An arginine on a β-strand, paired with two binder glutamates, marked the site addressed on the target, a glycosyl hydrolase family 30 beta sandwich domain-containing protein from Bosea. All structures and binding changes described here were computed predictions for each variant, not measurements.

The target sequence was: MLTGNGYLNLRDGSRTEVAYQFAADYDDHRAGYLLFDTAAFDDSSFCHRLTLDCDDGTCVVVVVMNHSDKHLAVTGRVLAPPVEVA

The starting minibinder, of 93 residues, was: SSELARRIRRLLESFEKKDPALAKKLRGPIIRGIINFIIEEAEEEEESEDEEEKESSRKQYRLVVIELYRRYKDESEALKKFLIELKKLLFNN

The two are predicted to dock like this:
Amino acid sequence: MLTGNGYLNLRDGSRTEVAYQFAADYDDHRAGYLLFDTAAFDDSSFCHRLTLDCDDGTCVVVVVMNHSDKHLAVTGRVLAPPVEVA
Amino acid sequence: SSELARRIRRLLESFEKKDPALAKKLRGPIIRGIINFIIEEAEEEEESEDEEEKESSRKQYRLVVIELYRRYKDESEALKKFLIELKKLLFNN
């Protein structure tokens, strides 16, 4: 399981800090949860493609499969791998 | 522009026209958002010049439709039938 922090770019143009927990993390595939106060946002903010900018430099495109007041269940794939620190 | 994306849209229109209750479900923000994501990945597959990116897009929309079916097939029989046809379309391309 791959965990960390990042920023989710929402459909309304806002950007919110999230914690992520990816249970599926093989190849460029990711599936899991984004943890934040989802109730602060309208459901239309979660439609279509969203982008997650992880603190390690990874960029993940996701789609929301379902949600609660505390999380989004997402499936997605990596667009940009983590930045390597030399 | 994408042939697969056009076929997805025609399938969606066909099912929505026949069943107003299904059309209402398919216009919900989560389910429509997932279908739109699938359409966008199908467009990316066709538009990409990189074979690895094409394969990644195809794997993605196939995984997403499986998850969509798994999560939503039990909400109604009409939705289940639509999702079966959508899944067939994406895997027979």

That arginine, target Arg77, formed salt bridges with Glu41 on the binder's third helix and Glu53 on its fourth. Nearby, binder Ile34, Phe37 and Val64 covered a hydrophobic patch formed by target Val62, Val63 and Met65. Each round was compared with the baseline, the best design up to that point.

The first round introduced Q60L in helix 4, where the glutamine lay against target Gly76 and Arg77. No net effect on binding was predicted. Leucine kept both contacts, suggesting that the amide was dispensable there, and the baseline stood.

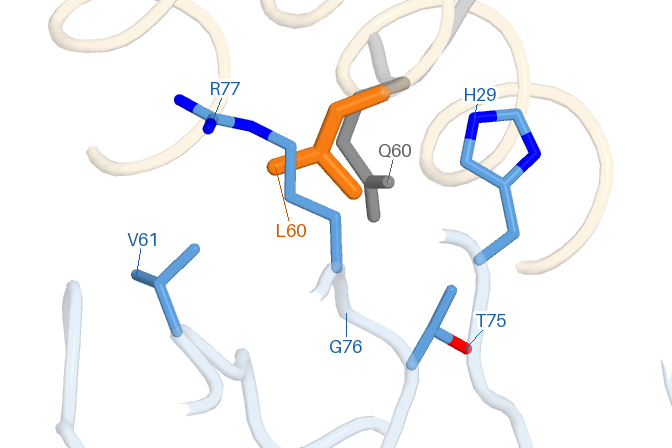
Q60L beside target Gly76 and Arg77, with the old side chain in gray, the new in orange and target residues in blue. Each close-up shows one of several predicted models, with close polar atoms joined by dashes; the text counts only contacts that most of the models share.

E41D shortened the helix 3 glutamate that paired with target Arg77. The variant was predicted to lose affinity. It could not be placed reliably on the target; aspartate keeps the charge but may have lacked the reach.

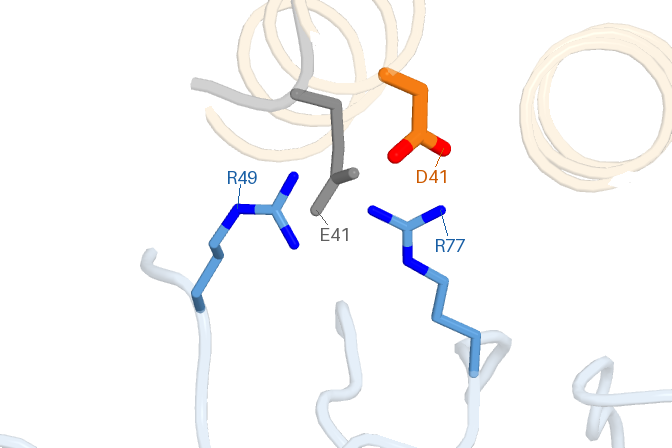
E41D with target Arg49 and Arg77.

E41Y exchanged the same salt-bridging glutamate for an aromatic residue. Modelled binding worsened, again without a dependable bound arrangement. Together, the two replacements suggested that this position needed both negative charge and length.

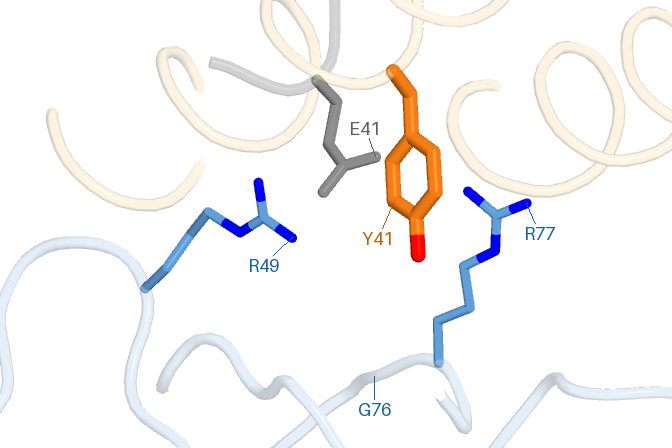
E41Y with target Arg49, Gly76 and Arg77.

G33Y replaced a helix 3 glycine that grazed target Cys47, His48 and Val63. This binder was expected to bind far less avidly than the baseline. No convincing complex emerged, perhaps because the helix passed too close to the target to admit a ring.

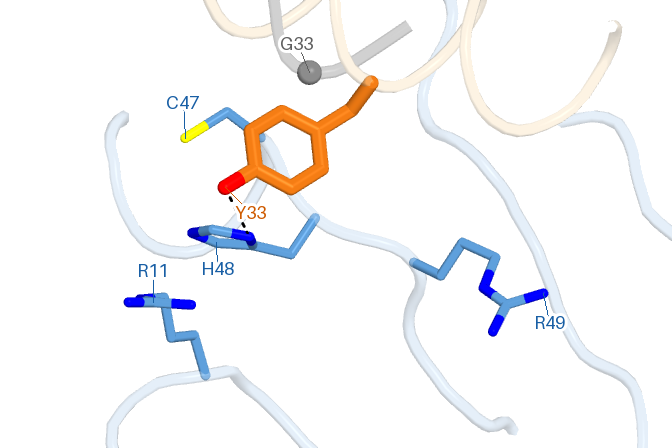
G33Y with target Arg11, Cys47, His48 and Arg49.

G33Y/Y72I combined that replacement with one in helix 4, where Tyr72 hydrogen-bonded to the backbone of target Met65. Severe impairment was predicted, and the binder's placement was uncertain. G33Y alone had done similar damage, so the effect of Y72I could not be separated.

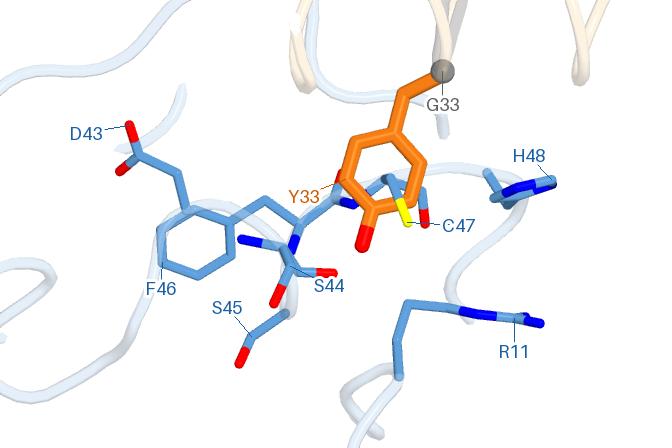
G33Y in the double variant, laid onto the earlier design's pose, with target Arg11 and Asp43 through His48.

K25L altered a helix 2 lysine that had no lasting contact with the target. The variant gained predicted affinity and became the baseline. Leucine made no persistent contact either, so the interface did not explain the gain.

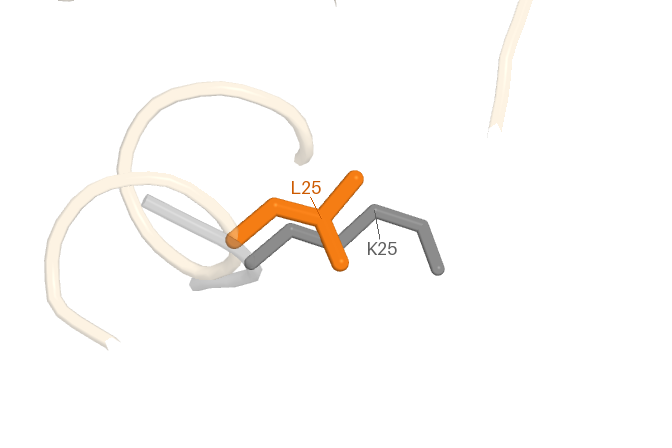
K25L, with no target residue near enough to be drawn.

R71S shortened a helix 4 arginine that rested on target Met65. Computed binding worsened. Serine did not maintain that contact, and although binder Glu41 gained a salt bridge to target Arg49, the lost cover over the methionine may have mattered more.

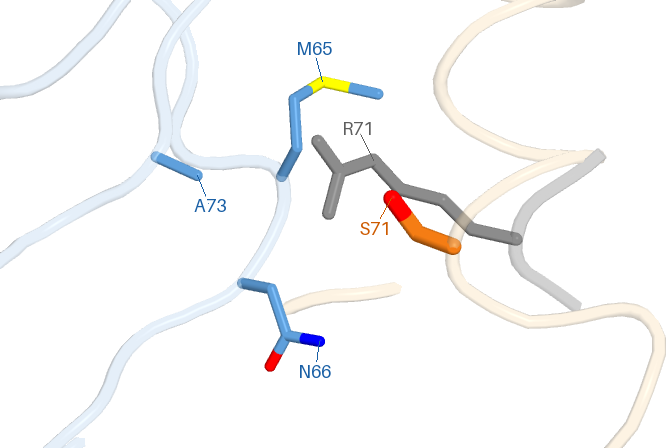
R71S with target Met65, Asn66 and Ala73.

K59R/E67K changed two helix 4 residues: Lys59, which paired with target Asp27, and Glu67, which leaned on target Met65. The binder was expected to bind more avidly, and both replacements were carried forward. Arg59 now paired with target Asp28, while Lys67 kept the methionine contact and added packing and a hydrogen bond to target Thr75. Elsewhere, binder Pro29 met target Asp43, and binder Arg71 and Tyr72 lost their hold on target Met65. The new polar contacts plausibly helped, but neither replacement could be credited alone.

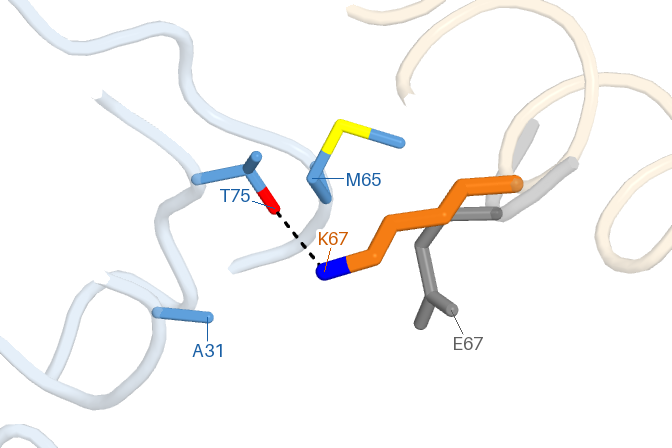
E67K with target Ala31, Met65 and Thr75.

I30V trimmed a helix 3 isoleucine that sat against target His67. The predicted result was enhanced binding, and this variant became the baseline. Valine only skimmed target Val64 through His67, but binder Asn36 gained a hydrogen bond to the backbone of target Cys47, and binder Glu44 settled against target Arg49. The smaller side chain may have let the helix seat more favorably.

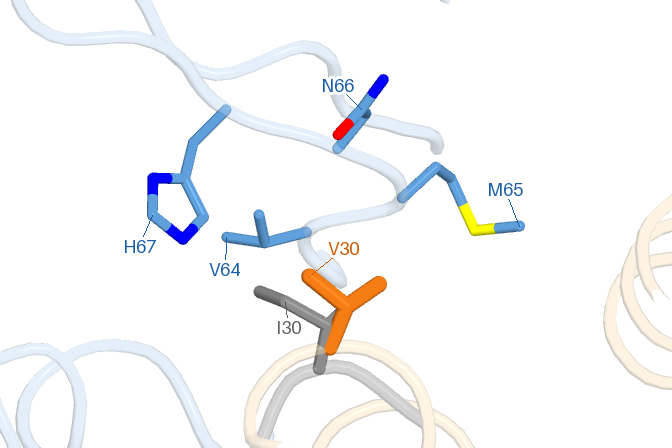
I30V with target Val64, Met65, Asn66 and His67.

P29I replaced the helix 3 proline that touched target Asp43. A large loss of affinity was predicted, with no well-defined binding mode. Proline's compact ring and restricted backbone may have shaped this part of the helix in a way isoleucine could not.

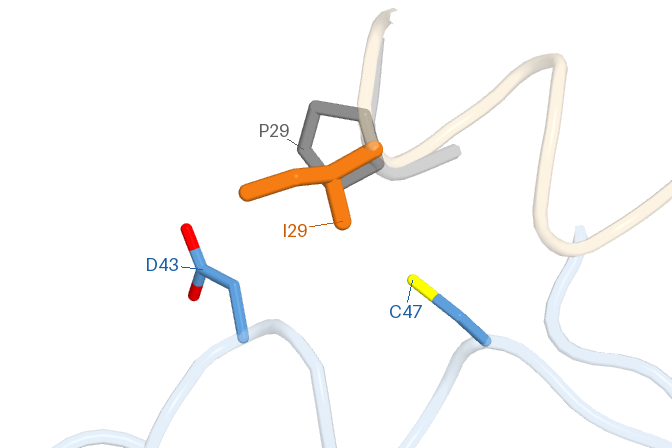
P29I, laid onto the earlier design's pose, with target Asp43 and Cys47.

E44I put a branched hydrophobic residue in place of the helix 3 glutamate lying against target Arg49. Modelled binding worsened sharply. Isoleucine scarcely reached target Arg49 and Arg77, and salt bridges disappeared between binder Glu40 and target Arg11 and between binder Glu53 and target Arg77. An acidic residue probably suited this arginine-rich surface better.

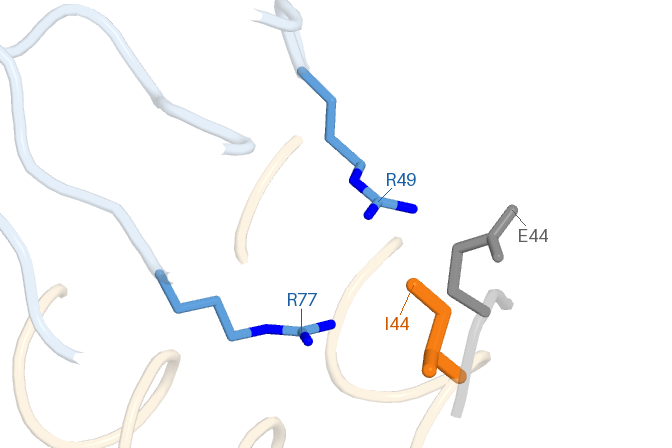
E44I with target Arg49 and Arg77.

N36M/R59H replaced both the asparagine bonded to the backbone of target Cys47 and the arginine paired with target Asp28. The binder was expected to bind much less avidly. Met36 lay against target His48, whereas His59 found no stable partner. Added packing apparently could not make up for two lost polar interactions, although each replacement's share was unresolved.

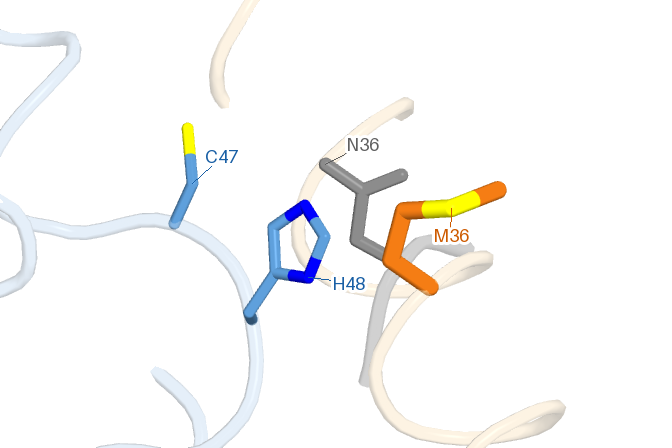
N36M with target Cys47 and His48.

S57Y enlarged a helix 4 serine at the fringe of target Arg77. Strong impairment followed in the prediction. Tyrosine packed against that arginine, but in helix 3, Asn36, Phe37 and Glu44 lost their respective contacts with target Cys47, Val62 and Arg49. The ring may have gained its contact by displacing the binder.

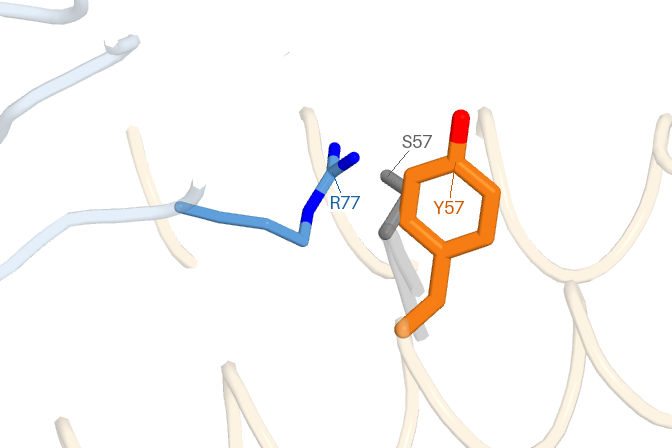
S57Y with target Arg77.

R59M removed the charge from the binder arginine that paired with target Asp28. The variant was predicted to suffer a large drop in affinity. Methionine made no sustained contact, and nothing else was lost, which pointed to the salt bridge as an important anchor.

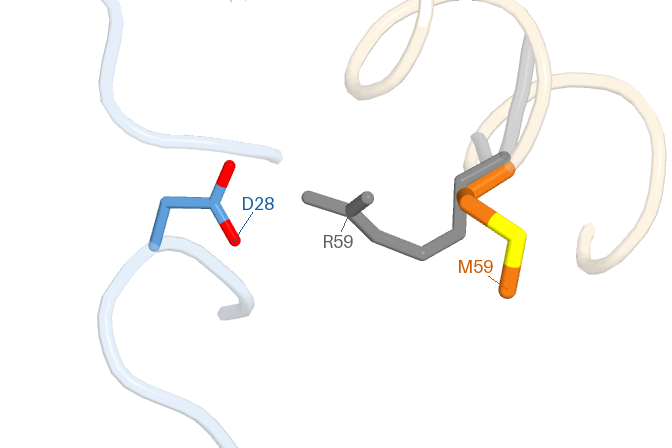
R59M with target Asp28.

S57A took the hydroxyl from the binder serine bordering target Arg77. Computed binding worsened, though less than with tyrosine. Alanine remained at the arginine's edge, but binder Asn36 and Glu44 again lost their contacts with target Cys47 and Arg49. Serine's small size and polarity may both have helped to position the helices.

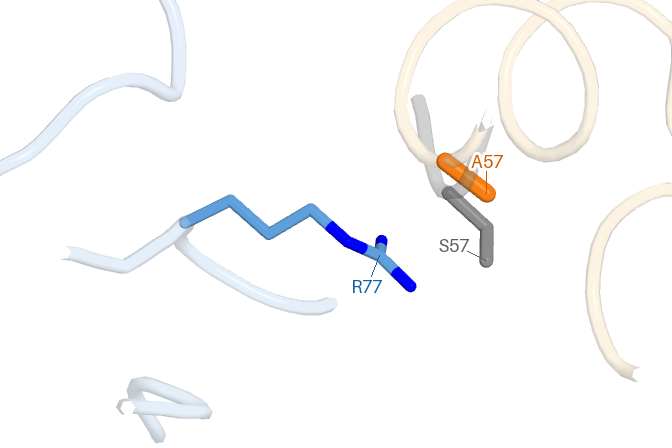
S57A with target Arg77.

R71L replaced a binder arginine that by now only brushed target Met65 and Asn66. This design was expected to bind far less avidly than the baseline. Leucine packed against the methionine, but binder Asn36, Glu40 and Glu44 lost their respective contacts with target Cys47, Arg11 and Arg49. Covering the methionine was therefore apparently not enough; serine and leucine may both have lacked arginine's length or charge.

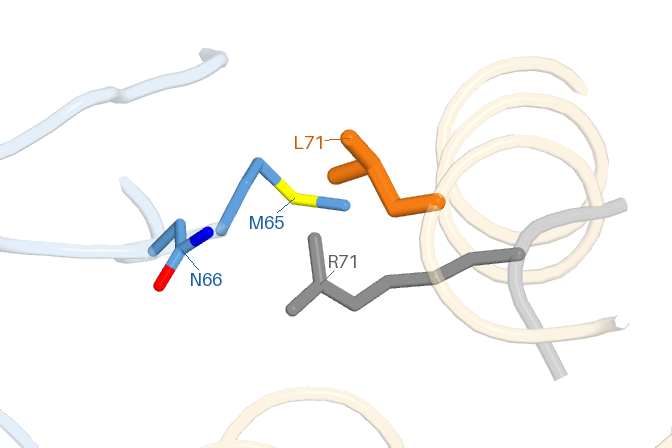
R71L with target Met65 and Asn66.

E52K/S57A reversed the charge of a helix 4 glutamate with no regular target contact and again replaced the serine near target Arg77. Impaired binding was predicted. Lys52 found no partner, Ala57 stayed marginal, and the same three helix 3 contacts were lost as with R71L. The outcome resembled that of S57A alone, giving no sign of compensation by the lysine.

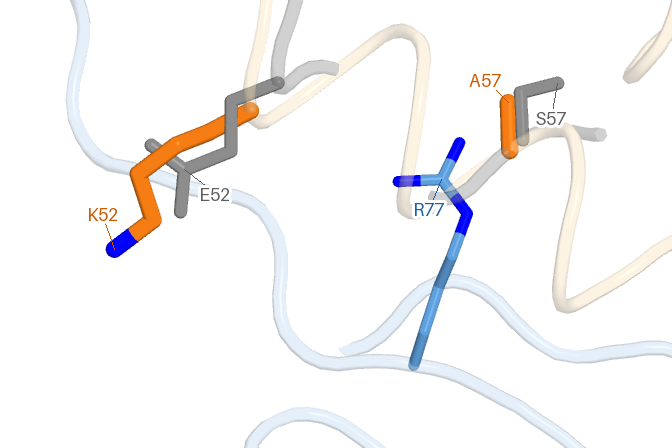
E52K/S57A with target Arg77.

The best design overall carried K25L/I30V/K59R/E67K. It was predicted to bind far better than the starting binder, with a confidently modelled interface.

Its sequence was: SSELARRIRRLLESFEKKDPALAKLLRGPVIRGIINFIIEEAEEEEESEDEEEKESSRRQYRLVVIKLYRRYKDESEALKKFLIELKKLLFNN

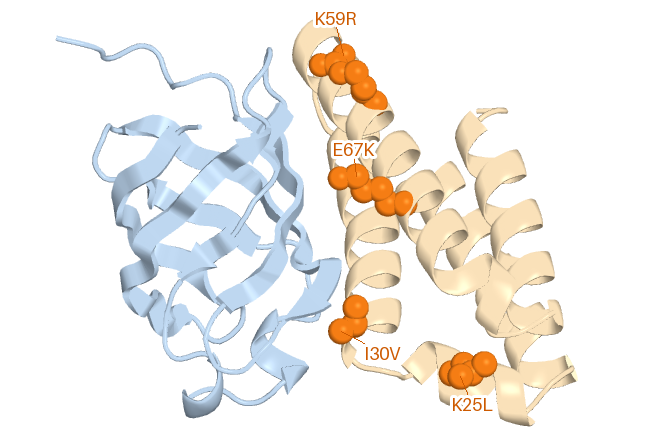
The whole final complex, with the target in pale blue, the binder in pale orange and side chains differing from the start as orange spheres.

The predictions favored a binder that met the target's arginines with acidic side chains: Glu40 for target Arg11, Glu41 for target Arg49 and Arg77, Glu44 against target Arg49, and Glu53 for target Arg77. Binder Phe37 covered target Val61 through Val63, and binder Ile34 lay on target Met65, though neither was varied. Polar contacts completed the interface, with Arg59 and Ser56 engaging target Asp28, Lys67 reaching target Thr75, and Asn36 bonding to the backbone of target Cys47.

Elsewhere in the binder, the predictions preferred compact residues at close approaches, namely Pro29, Val30, Gly33 and Ser57, along with arginine at 71 and, for unexplained reasons, leucine at 25. Position 60 tolerated leucine in the starting design. They disfavored aromatic bulk at 33 or 57, a shorter acid at 41, and loss of charge at 41, 44, 59 or 71. New hydrophobic packing was a poor exchange whenever it came at the expense of the polar contacts along helix 3.